# Designing a minibinder for a DinB family protein

The target is a DinB family protein from Acidobacteriota: MIRPETVLESWKTVRQDTAQAVEDFPAAELDFKPVEGMMTFREIVRHILEAGHAIVGMLLDGVENMATPQFRESLQKYMVELPATPDAAALATALRGNMELRSSQLAQRPADFYEQVVTRFDGQQVTRLEMIQFVKEHELTHRAQLFVYLRLKGVVPCTTRRRMAKQQKA

The starting design is a 73-residue minibinder: SEFFDKVLKRGDEGDLDVAVFILYFLDGEEPQLFDSEEDYDDFVKKGKAILDKMYDDFDDEQQAMYENHVKNK

A model of the two together, with the target as the first chain:
């Protein structure tokens, strides 16, 4: 059985590398997008931060049904404070600070909080723990976009650099 | 476009980060990013071929996503 602390530690690890990708990207190019219609690097990072903050905020407030007409309006309750055009340092600080905030809040909740079944925005019935795993998976999806953007700027993602360093020592 | 060509080239070279991007991108179904349906269909076809080749390098969740949400679209 997967424990909440294992999920939270995994999500922290994912977030550390998201924040590192923000710091590794050329600071003057945060509005880069490779194709018209795709999100900019800055927009992807804001989306990661805002989605995780809002979904976890709803879970902590006891929301059990996210498949309502009011779902989009409800997201407005969970805004992250950022400048209108945040730079790389502001984004990385917000990513790390929000992880600390949300993980500390979640760590205080008892086992039955995580076992409660809720309705996901697509109508599926999942536990709150499974919703937190979804938040991590959503971040990983968008982090893959950030890593491709890094490579387009000639930067090797931190996860690849770490793997290559271990292979050289082995 | 030049971007999508580079993505396919890097994926053909076995770049796992790029293969993971292709997986998530095809799941998202964004044909409007291409100049024509033919260009999108060509990218989907070549993208799926890369995903088939890289399949064993994906983790269990990525393999499941491919099988359930991408492969048969």
């Amino acid at each position: 059985m997967i424990r909440p602390e294992t999920v939270l530690e995994s999500w922290k690890t994912v977030r550390q590398d998201t924040a590192q990708a923000v710091e590794d990207f050329p600071a003057a190019e945060l509005d880069f997008k490779p194709v018209e219609g795709m999100m900019t690097f800055r927009e992807i990072v804001r989306h990661i931060l805002e989605a995780g903050h809002a979904i976890v905020g709803m879970l902590l407030d006891g929301v059990e049904n996210m498949a309502t007409p009011q779902f989009r309006e409800s997201l407005q309750k969970y805004m992250v404070e950022l400048p209108a055009t945040p730079d790389a340092a502001a984004l990385a600080t917000a990513l790390r600070g929000n992880m600390e905030l949300r993980s500390s809040q979640l760590a205080q909740r008892p086992a039955d909080f995580y076992e409660q079944v809720v309705t996901r925005f697509d109508g599926q019935q999942v536990t709150r723990l499974e919703m937190i795993q979804f938040v991590k998976e959503h971040e990983l999806t968008h982090r893959a976009q950030l890593f491709v953007y890094l490579r387009l700027k000639g930067v090797v993602p931190c996860t690849t650099r770490r793997r290559m360093a271990k292979q050289q020592k082995a | 476009s030049e971007f999508f060509d580079k993505v396919l080239k890097r994926g053909d070279e076995g770049d796992l980060d790029v293969a993971v991007f292709i997986l998530y991108f095809l799941d998202g179904e964004e044909p409007q990013l291409f100049d024509s349906e033919e260009d999108y269909d060509d990218f989907v076809k070549k993208g799926k071929a890369i995903l088939d080749k890289m399949y064993d390098d994906f983790d269990d969740e990525q393999q499941a996503m491919y099988e359930n949400h991408v492969k048969n679209k």

The site on the target combines a loop from P34 to M38, a helical stretch from K136 to L152, and residues from P157 to R163. It offers nonpolar surface around M38, A144 and V148, and charges at K136, E137, R151 and R163.

Every structure and effect described here is computed, not measured. Each variant is made from the best design so far, the incumbent, and compared with it.

## The nonpolar patch and its surroundings

The first variant combines F3V and Y24N. Binder F3 rests against target P34, V35, M38, V148 and L152, and binder Y24 against target T141 and A144. Is predicted binding increased, decreased or unchanged?

Result: Greatly decreased, and the binder cannot be placed with confidence. Shrinking two aromatic side chains probably removes too much packing, though their effects cannot be separated here.

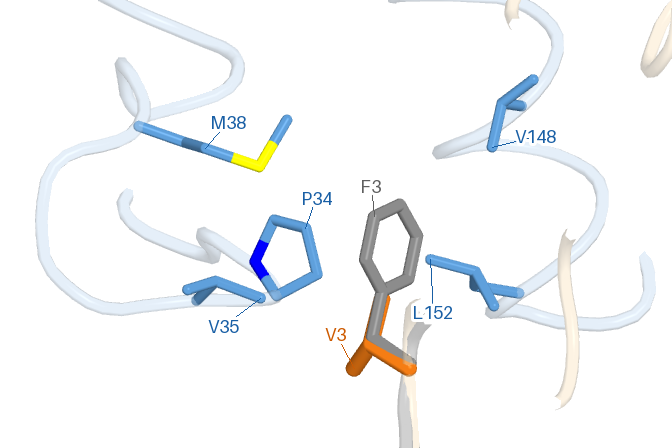
F3V is laid onto the earlier design's pose, with the old side chain gray, the new one orange, and target P34, V35, M38, V148 and L152 blue. Here and below, any dashes link polar atoms that lie close in one sampled model; the text follows the consensus of the predictions, so the two can differ.

Next come Y55I and E61Y. Binder Y55, in helix 3, has no steady target contact, while E61, in helix 4, lies near the like-charged target E137. Would you call this a gain or a loss?

Result: Seemingly a loss in predicted binding, with no reliable pose. Removing an apparent repulsion is not enough in this pair, and the contacts do not explain the decline.

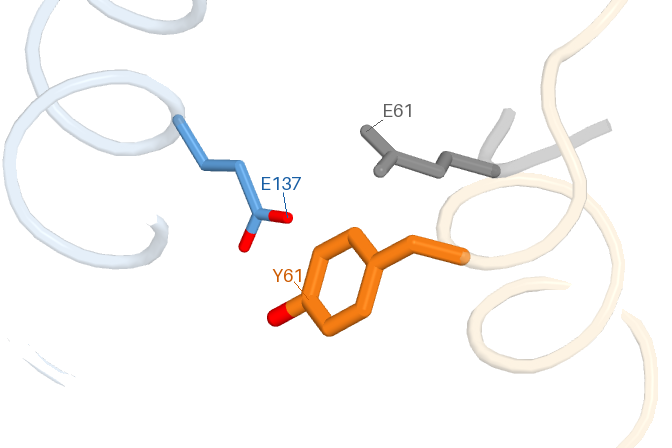
E61Y is shown beside target E137.

L33P alters a binder loop residue that lies against target G37 and M38. Might this variant bind more poorly?

Result: Yes, poorer binding is expected, and the pose becomes uncertain. Proline may sacrifice leucine's reach while constraining the loop.

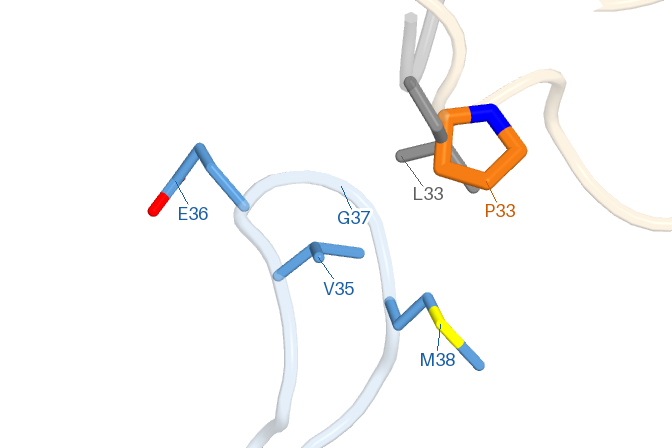
L33P is shown with target V35, E36, G37 and M38.

F3D with R10E changes binder helix 1, where F3 covers the nonpolar patch and R10 sits near another positive charge, target R151. Is this a stronger binder?

Result: No, it is predicted to be far weaker, with no dependable pose. Burying aspartate among nonpolar residues is probably costly, although R10E may also contribute.

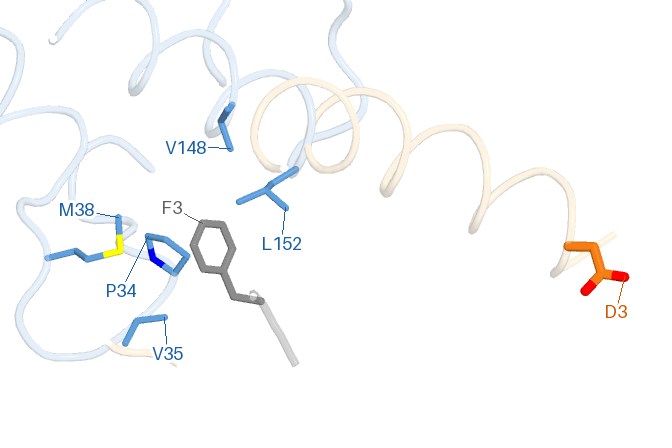
F3D is laid onto the earlier design's pose beside target P34, V35, M38, V148 and L152.

## The charged flanks

D15P replaces a binder loop aspartate that forms a salt bridge with target R151. Is binding better, or not?

Result: Not better; it is predicted to be much worse, and no clear pose emerges. Proline cannot keep the bridge and may also distort the loop.

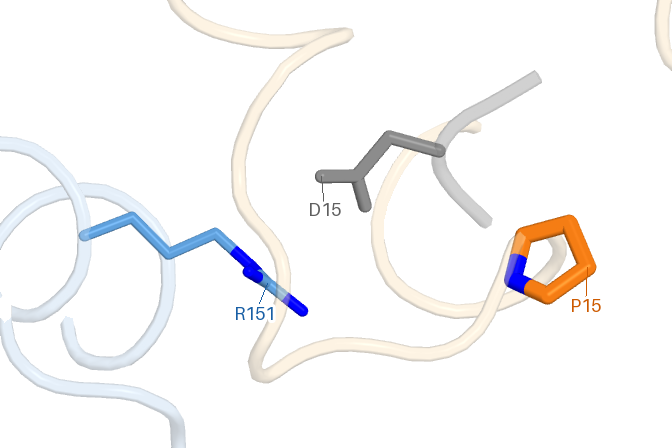
D15P is laid onto the earlier design's pose beside target R151.

Y55F and H69R change binder helices 3 and 4, at positions with no steady target contact. Does this give the target a stronger partner than the incumbent, still the starting design?

Result: Yes, a far stronger one in the prediction, and both substitutions carry forward. Binder R69 forms a salt bridge with target E137, while F55 still makes no steady contact. Binder L16, F21 and Y24 gain packing against target R163, A144 and L140, respectively, while binder F4 leaves target V35 and F21 leaves target M38. The new bridge is a plausible cause, but this pair alone cannot establish that.

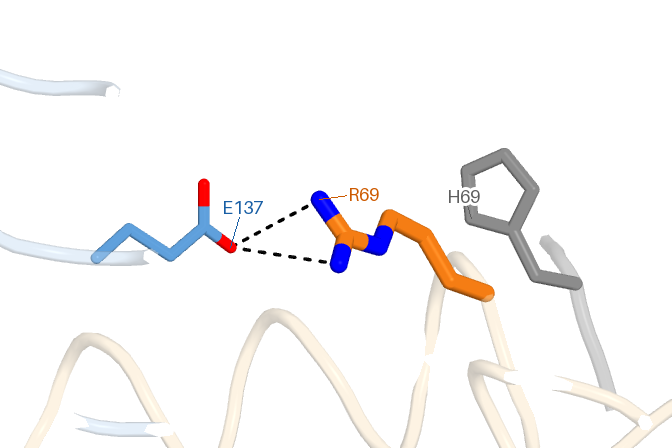
H69R is shown with target E137.

L16I changes the shape of a side chain in binder helix 2 that rests against target R163. How would you classify predicted binding: increased, decreased or unchanged?

Result: Increased, making this the incumbent. I16 only grazes target T160 and R163, but binder D57 gains a salt bridge with that arginine. Isoleucine may leave room for the two charges to meet.

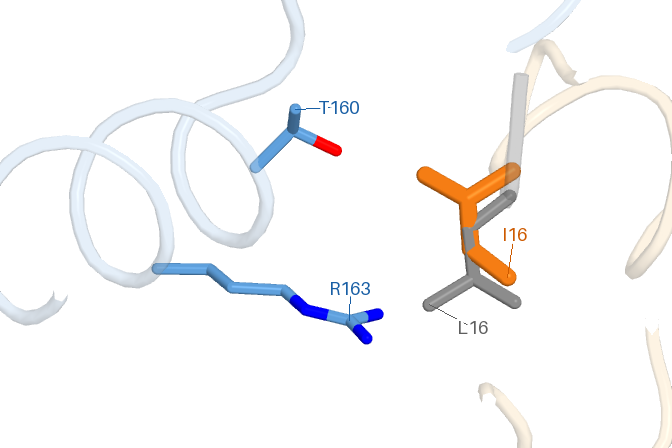
L16I is shown with target T160 and R163.

R69H restores histidine where the binder's arginine pairs with target E137. In your view, is that a gain or a loss?

Result: Seemingly a large loss in predicted binding. H69 has no steady contact, and binder Y24, D57 and M65 lose their respective contacts with target L140, R163 and E137. Since F55 stays, this isolates the value of R69, whose reach and charge probably help seat the wider interface.

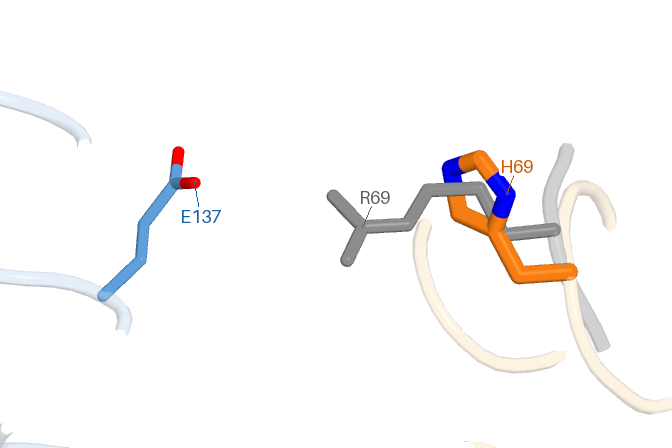
R69H is shown with target E137.

## Binder helix 2 and its neighbors

D17L replaces a binder aspartate that bridges to target R151, lies against target R151 and P157, and hydrogen-bonds to target T160. Might we expect poorer binding?

Result: Yes, far poorer binding is expected, with no trustworthy pose. Leucine can supply neither the charge nor the hydrogen bond, which likely explains the drop.

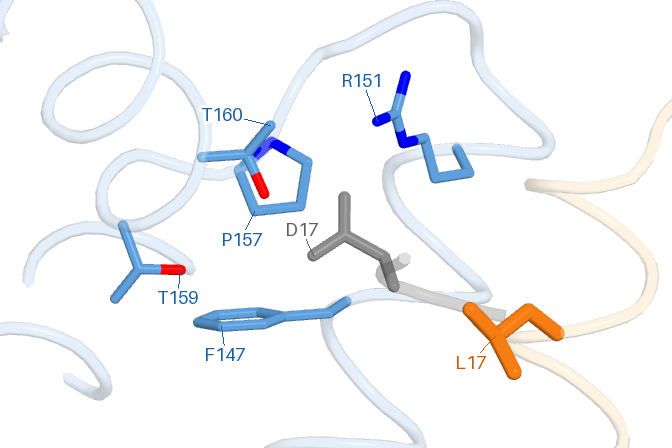
D17L is laid onto the earlier design's pose among target F147, R151, P157, T159 and T160.

Y24S puts serine where the binder's tyrosine spans target L140, T141 and A144. Is this variant a stronger binder?

Result: No, it is modelled as much weaker. Of those three, S24 reaches only T141. Binder D17 and V20 pick up target F147 and A144, respectively, but contacts with target P157, R163 and E137 are lost elsewhere. A small hydroxyl side chain apparently cannot replace the broad ring.

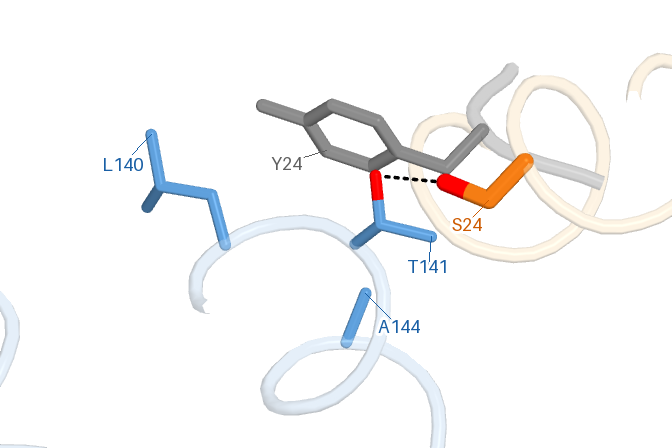
Y24S is shown with target L140, T141 and A144.

Consider V20R with E61K. Binder V20 just brushes target A144, and binder E61 now forms a salt bridge with target K136. Is binding better afterward, or not?

Result: Not better; the prediction is far worse and the pose unresolved. Arginine may crowd the interface, and lysine may repel target K136; either or both could be responsible.

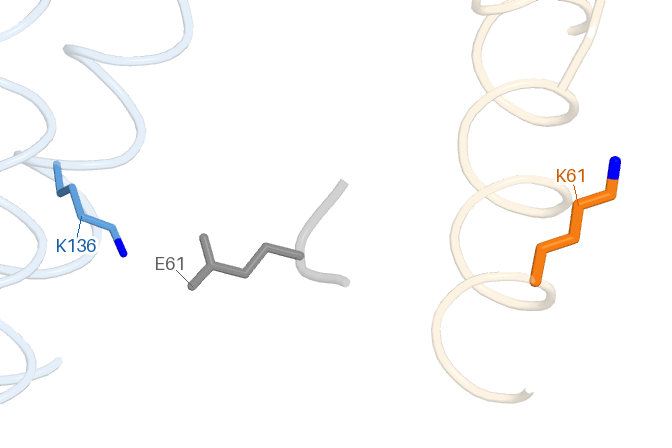
E61K is laid onto the earlier design's pose beside target K136.

I16K places lysine where the binder lightly touches target T160 and R163. Could this give the target a stronger partner?

Result: No, a weaker one is predicted. K16 sits near target R163, which loses its bridge to binder D57. Repulsion between the positive side chains is the likely reason.

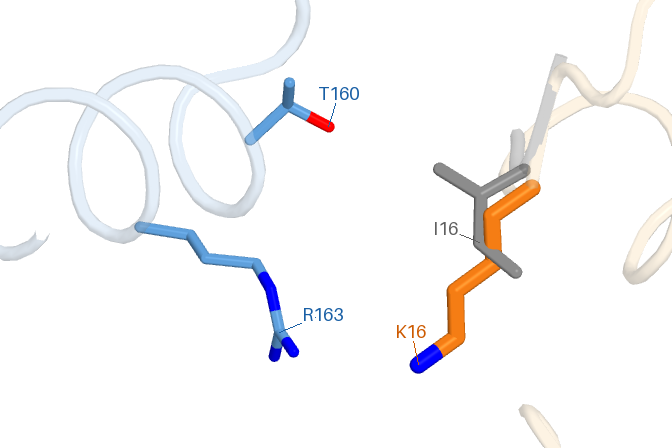
I16K is shown with target T160 and R163.

## Binder helices 1 and 4

F3V returns, this time with V20S. Binder F3 still covers the nonpolar patch, and V20 skims target A144. Is predicted binding increased, decreased or unchanged?

Result: Sharply decreased. V3 keeps target P34, V35 and L152 but misses M38 and V148, while S20 still skims A144. Binder D17 gains a hydrogen bond to target T159, and binder D57 loses its bridge. Valine's short reach is a plausible cause, though V20S may share the blame.

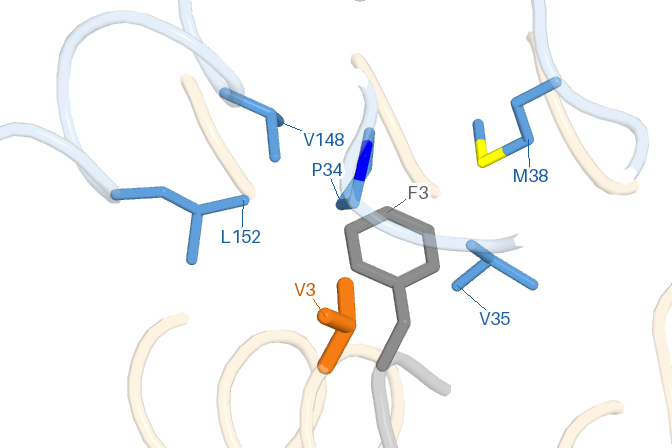
F3V is shown with target P34, V35, M38, V148 and L152.

R10Q removes a positive charge from the binder at a position in only glancing contact with target R151. Would you judge it a gain or a loss?

Result: Seemingly a heavy loss in computed binding, with no settled pose. The contacts do not explain this; perhaps R10 supports the binder's own fold.

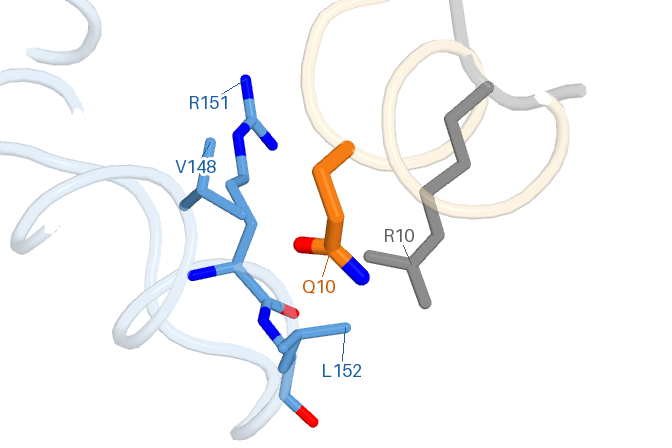
R10Q is laid onto the earlier design's pose near target V148, R151 and L152.

M65F puts a ring in binder helix 4, where methionine lies against target E137. Might this variant bind more poorly?

Result: No; it is expected to bind far better, and it becomes the incumbent. F65 keeps the contact with target E137, and binder F21 regains target M38. The more rigid ring may steady the packing across the interface.

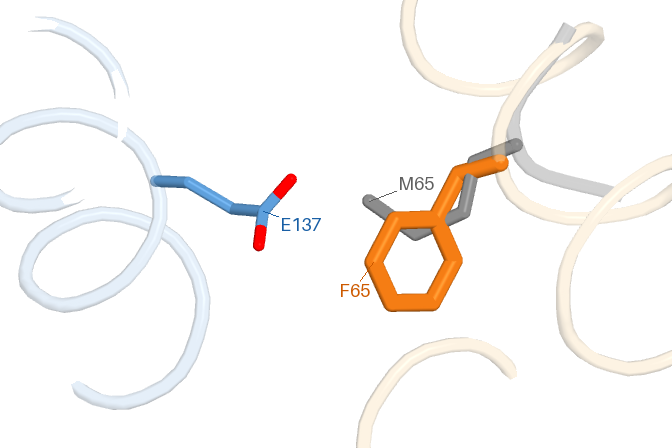
M65F is shown with target E137.

## The whole interface

The best design overall carries L16I, Y55F, M65F and H69R: SEFFDKVLKRGDEGDIDVAVFILYFLDGEEPQLFDSEEDYDDFVKKGKAILDKMFDDFDDEQQAFYENRVKNK

Its interface is confidently modelled, and it is predicted to bind far better than the start.

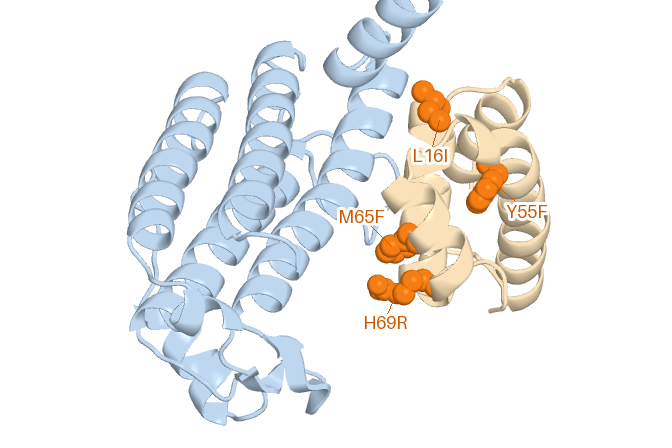
The final complex shows the target in pale blue and the binder in pale orange, with side chains that differ from the start as orange spheres.

What does this target want from a binder? The predictions favor broad nonpolar coverage: aromatic rings at binder positions 3 and 21 against target M38 and V148, another at 24 across target L140, T141 and A144, and leucine at 33 against the target loop. The case for F21 rests on contacts alone.

Around that center, they favor complementary charges: binder D15 and D17 for target R151, binder R69 for target E137 and, less directly tested, binder D57 and E61 for target R163 and K136, respectively. They also prefer isoleucine at binder position 16, phenylalanine at 65 and arginine at 10; the contribution of F55 remains unknown.

The predictions argue against shrinking the binder's aromatic anchors, putting proline at 15 or 33, removing its salt-bridging side chains, or placing a positive charge beside target R163.